Side-chain chemistry at the interface of a minibinder and a DUF5666 domain

A surface that mixes small nonpolar residues with charged ones poses a chemical problem: a binder must cover the former without stripping water from the latter and offering nothing in return. The target, a DUF5666 domain-containing protein from Motilibacter, presents such a surface, with valines and glycines set among arginines and acidic loops. All structures and changes in binding described here come from computation, and none has been confirmed by measurement.

The target sequence is: MAAAHRRSGTGRVVRWDAHGRTGAVVVDGVPAEVEVPGSAVDAPGGRALEVGELVEVVFEPSEDGPAYVAVRACPTDEGPD

The 84-residue starting binder is: NLSSSMKVVATFKVPHKGRIYEIQILALKGKYLILRAWAKNGKLVYLPLRNEKYSPNMTKKDLKKIFEKRKKKMLKYVDEANAQ

Backbone model:
Amino acid sequence: MAAAHRRSGTGRVVRWDAHGRTGAVVVDGVPAEVEVPGSAVDAPGGRALEVGELVEVVFEPSEDGPAYVAVRACPTDEGPD
Amino acid sequence: NLSSSMKVVATFKVPHKGRIYEIQILALKGKYLILRAWAKNGKLVYLPLRNEKYSPNMTKKDLKKIFEKRKKKMLKYVDEANAQ
């Protein structure tokens, strides 16, 4: 059961810092970045995300810093684009 | 490598409400388009273009057409960021 202000959407990774194990996703319909901590990454084999990668994101408003923070970011199929 | 990163493929200077905004078109993985701008407080503002794709043979005129389709929505997002 999700928190009352959690949202979900599809987006693309626009920044990824392998050293800091954090990055950012831009979600469709959301003009601000969603910060992605390493703990939110839910990828096969535990791999990191890559810039440009399509992800499904569960996110919520942040108390500090960025406007939003991801609870979960999962790489997904590109589909028929 | 450029194919694994974000690249600016066009830049437009847009007068709006007494300021000039720089609005960029970005290509991710050489294919996926996003508009990016900075609000007057320095905050980044994005508008993904899911139904548009970049190709290396696109001209400046092609990119301008893509930009003009979404300019109003992008400026609305900028206005919202400025109001925060």

Initially, the binder's fourth strand lays Y46 and P48 against target V26, while its L28 and Y32 meet target R12. In each round, a script makes replacements in the parent, the best design so far.

Round 1 introduces K29M/Y32L/V45F, and in silico, affinity declines relative to the parent. Binder loop residue 29 trades a salt bridge with target E78 for packing on V51, and strand residue 32 loses its hydrogen bond to the same glutamate. F45 rests on target P31, and the pose shifts. Abandoning E78 may be costly, but no single replacement can be blamed.

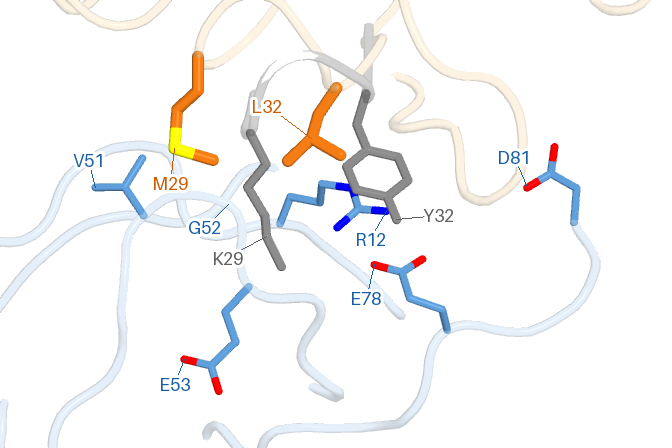
Y32L and K29M near target R12, V51, G52 and E78, with old side chains gray, new ones orange and target residues blue. These views use one predicted model apiece and draw its polar contacts as dashes; the discussion ignores those that don't recur across predictions.

Round 2 tests V45E. If it were made, binding would probably be severely compromised. The binder's strand-four valine only grazes target P31, and the variant has no reliable pose. A carboxylate may be poorly tolerated beside this nonpolar ring.

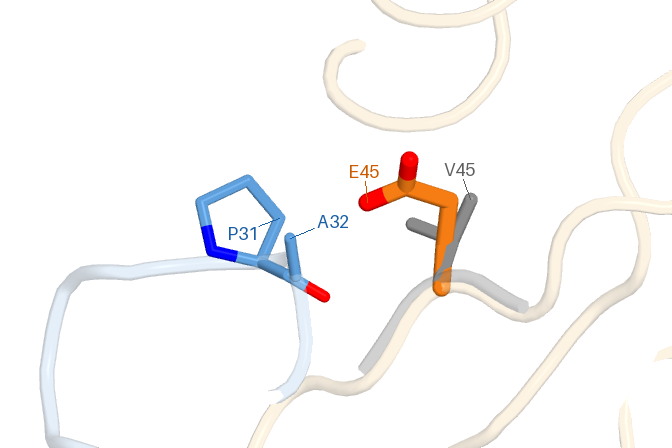
V45E, overlaid on the parent's pose, near target P31 and A32.

With Y32N in round 3, predicted binding weakens sharply. The binder's tyrosine lies against target R12 and E78 and hydrogen-bonds to the latter. Asparagine is polar too, but probably too short to cover that surface, although no dependable pose emerges to show this.

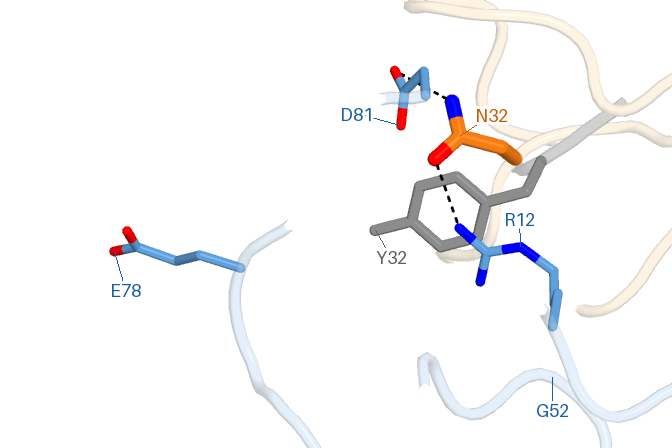
Y32N near target R12, G52 and E78.

As a result of P48I in round 4, computed affinity is gained. The binder's proline touches only target V26, whereas isoleucine also reaches G11, R12 and V27 and forms a backbone hydrogen bond to D28. A branched side chain and the amide hydrogen that proline lacks plausibly suit this strand position. The pose shifts, costing binder Y32 its hydrogen bond to target E78 and Y46 its backbone bond to target P31. This variant becomes the parent.

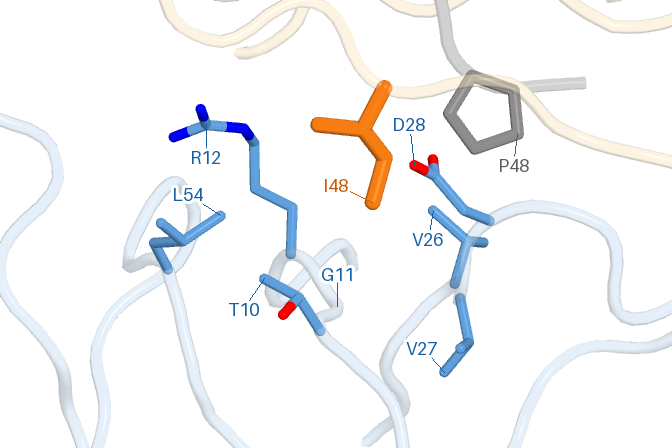
P48I among target G11, R12, V26, V27 and D28.

When L47M is made in round 5, modelled binding stays put. Both side chains merely brush target D28 from the fourth strand, so the nonpolar exchange seems to matter little, even though binder L49 loses a backbone hydrogen bond to target R12.

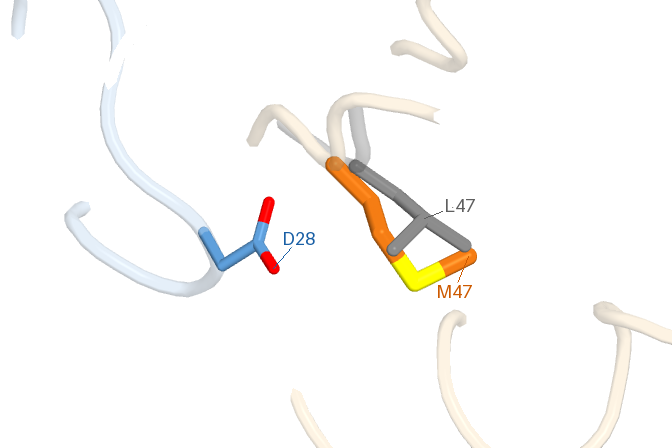
L47M beside target D28.

Carrying K53N in round 6, the binder is essentially unchanged in predicted binding. The loop lysine forms a salt bridge with target E78 but also sits near the positive R12. Asparagine gives up both, while binder N51 gains hydrogen bonds to target E78 and G79. These effects may cancel.

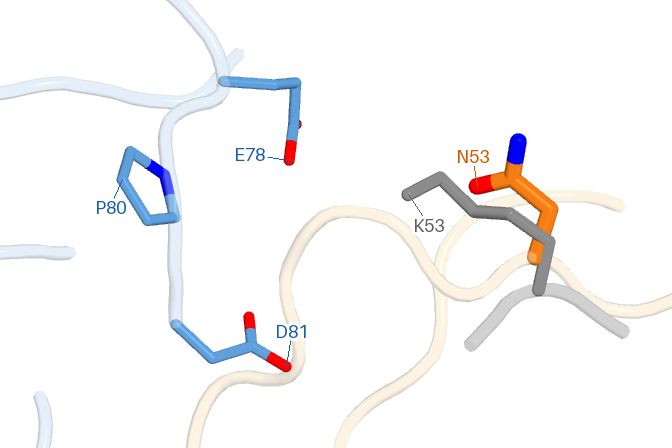
K53N near target E78, P80 and D81.

Round 7 brings Y77L, whose affinity in silico falls far below the parent's. From the binder's helix, tyrosine covers target D28 and G29. Leucine retains only G29, and binder V45 loses contact with target P31. The broad ring probably supports the fit along this loop.

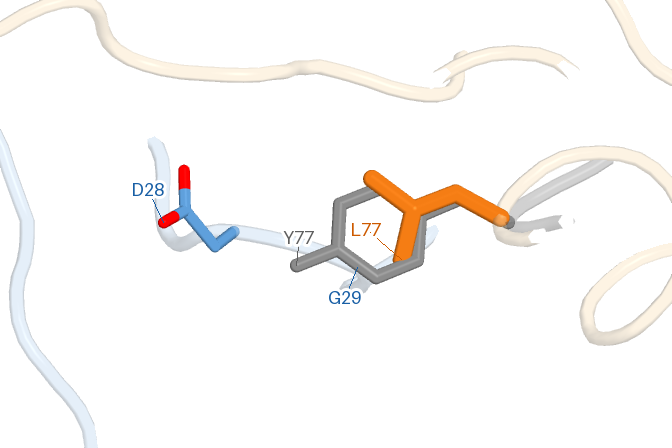
Y77L beside target D28 and G29.

Round 8 tests L47D, which would probably impair binding greatly. In place of leucine's glancing contact, aspartate sets a negative charge near target D28. Since methionine is tolerated here, repulsion is the likely cause.

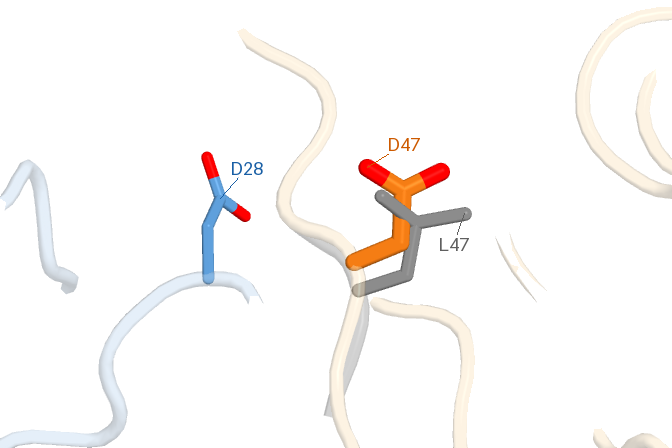
L47D beside target D28.

With Q84F in round 9, modelled binding holds steady. The binder's terminal glutamine scarcely reaches target P31, and phenylalanine finds no lasting partner, so its nonpolar surface apparently goes unused.

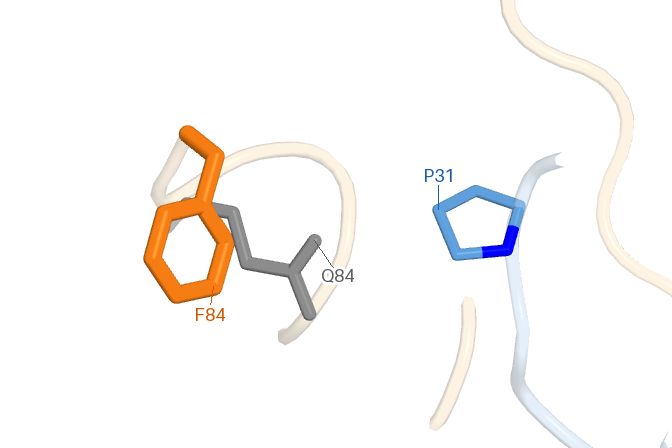
Q84F near target P31.

Through S5A in round 10, predicted affinity is neither gained nor lost. In this binder loop, serine skims target V51, and alanine skims both V14 and V51. Neither appears large enough to engage the valines.

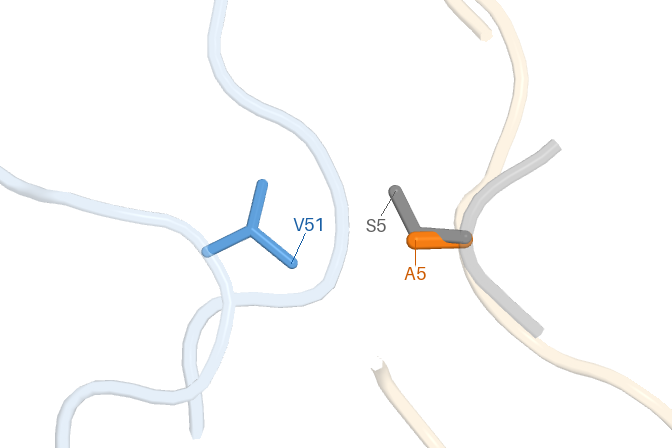
S5A near target V51.

If R50K is made, as in round 11, binding is expected to stay level. Lysine preserves the binder loop's positive charge and its packing on target L54, and adds contact with T10. Binder Y77 also gains a hydrogen bond to target D28, without evident benefit. Either long basic side chain seems adequate.

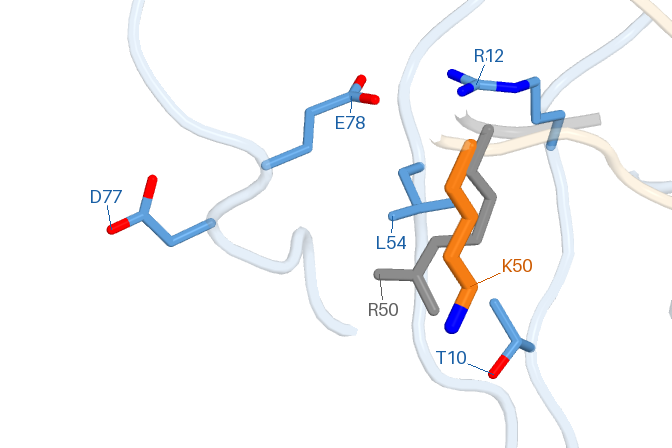
R50K among target T10, R12, L54, D77 and E78.

Carrying L44F in round 12, the binder is improved in computed binding. Like leucine, this strand-four phenylalanine has only marginal contact with target V30, P31 and A32, so its own contacts do not explain the gain. The effect may be indirect: binder V45 now meets target G29 and Y77 hydrogen-bonds to target D28, although I48 leaves target G11. L44F is carried forward.

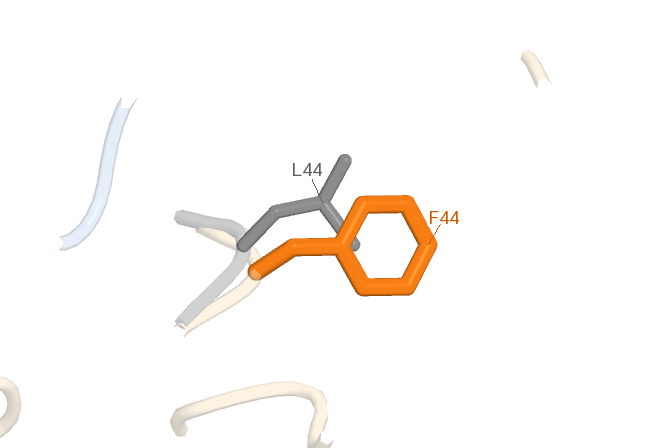
L44F, with no target residue close enough to be drawn.

In round 13, the K40P variant's affinity in silico is on par with the parent's. Neither residue in this binder loop holds on to the target, and small rearrangements elsewhere have no evident net effect.

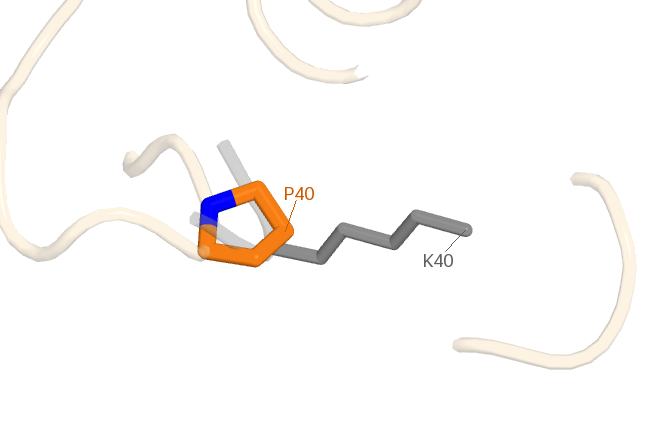
K40P, with no target residue close enough to be drawn.

Round 14 introduces Y46I, and binding would probably be compromised. Isoleucine keeps the tyrosine's packing on target V26 and its backbone hydrogen bond with G29. However, binder V45 and A81 lose their hold on the target's G29–P31 loop, while F44 settles against target P31–E33. Tyrosine may help position the fourth strand.

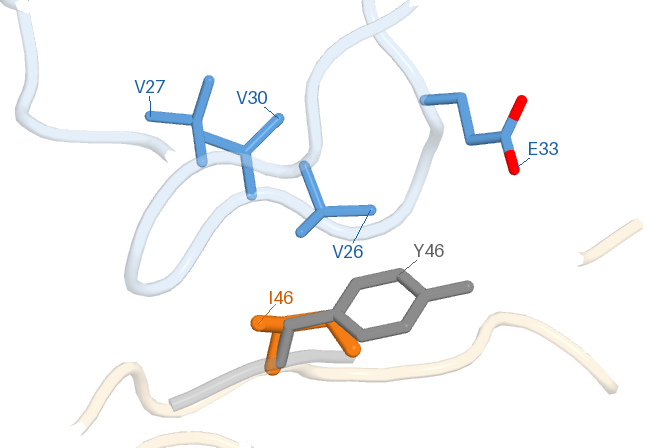
Y46I near target V26, V27, V30 and E33.

With Y46A/L49V/A81G in round 15, predicted binding weakens. Binder residues 46 and 49 keep their backbone hydrogen bonds to target G29 and R12, respectively, but A46 no longer reaches target V26, and G81 in the helix loses target P31. Lost nonpolar contact is a reasonable explanation, though it cannot be apportioned among the replacements.

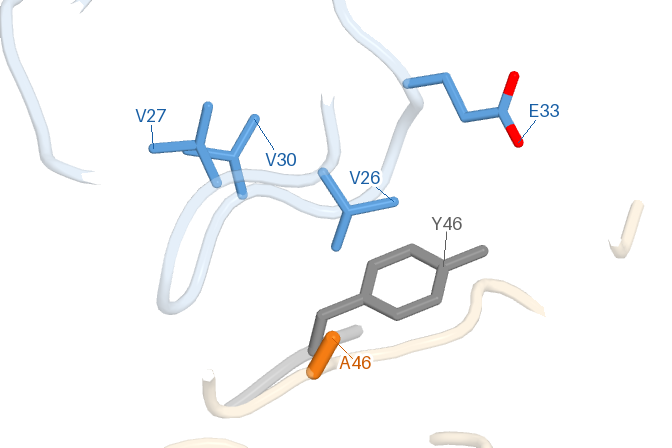
Y46A near target V26, V27, V30 and E33.

As a result of S5N/V8I/K29L in round 16, modelled affinity is gained. Binder N5 hydrogen-bonds to the backbone of target V14 and packs against V51, which serine hardly reached. L29 keeps the lysine's packing on target V51 but gives up a hydrogen bond to its backbone. Residue 8, in the first strand, makes no persistent contact before or after. The asparagine's reach and the leucine's nonpolar character could each help, but neither is isolated. All three replacements pass into the parent.

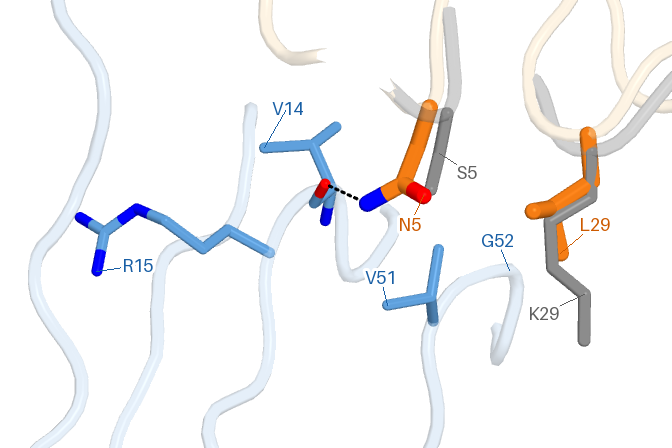
K29L and S5N near target V14, R15, V51 and G52.

When Y46F is made in round 17, predicted binding goes down. Phenylalanine retains the packing on target V26 and the backbone bond with G29, while binder S3, V45 and I48 lose contacts with target V14, G29 and D28, respectively. The hydroxyl thus seems to matter. It may relate to the starting design's hydrogen bond from Y46 to target E33, but the parent shows no such steady bond, so the cause remains uncertain.

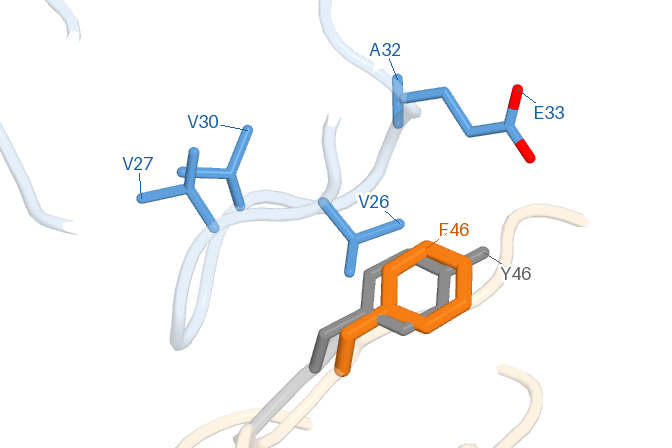
Y46F near target V26, V30, A32 and E33.

The best design is that of round 16, which carries S5N/V8I/K29L/L44F/P48I. It has a confidently modelled interface and is predicted to bind far better than the starting design.

Its sequence is: NLSSNMKIVATFKVPHKGRIYEIQILALLGKYLILRAWAKNGKFVYLILRNEKYSPNMTKKDLKKIFEKRKKKMLKYVDEANAQ

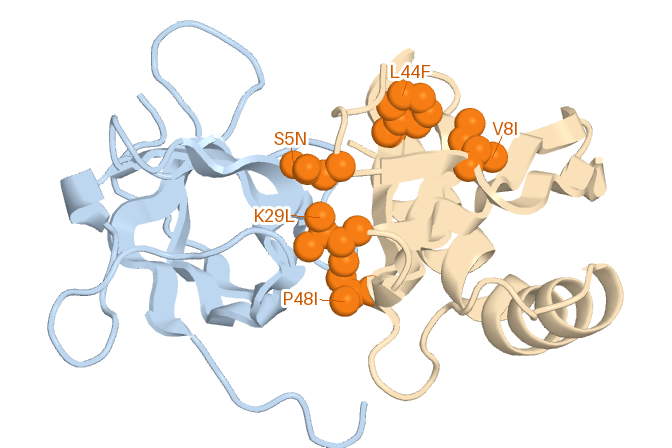
The final complex, with the target pale blue, the binder pale orange and side chains that differ from the start as orange spheres.

The predictions favor a binder that combines backbone hydrogen bonds with side-chain packing along target V26–P31. Here they prefer isoleucine to proline at binder position 48, tyrosine even to phenylalanine at 46, and tyrosine to leucine at 77. Phenylalanine at 44 is favored, perhaps indirectly. The target patch of R12, V14, V51 and G52 appears to suit the binder's large Y32 and nonpolar M6 and L28, with N5 and L29 supported only as part of a combined change. Near the target's acidic tail, binder position 50 accepts either basic residue, and the salt bridge from K53 seems dispensable. The predictions argue most strongly against acidic side chains at binder positions 45 and 47, beside target P31 and D28, and against shrinking the binder's tyrosines at 32 and 77.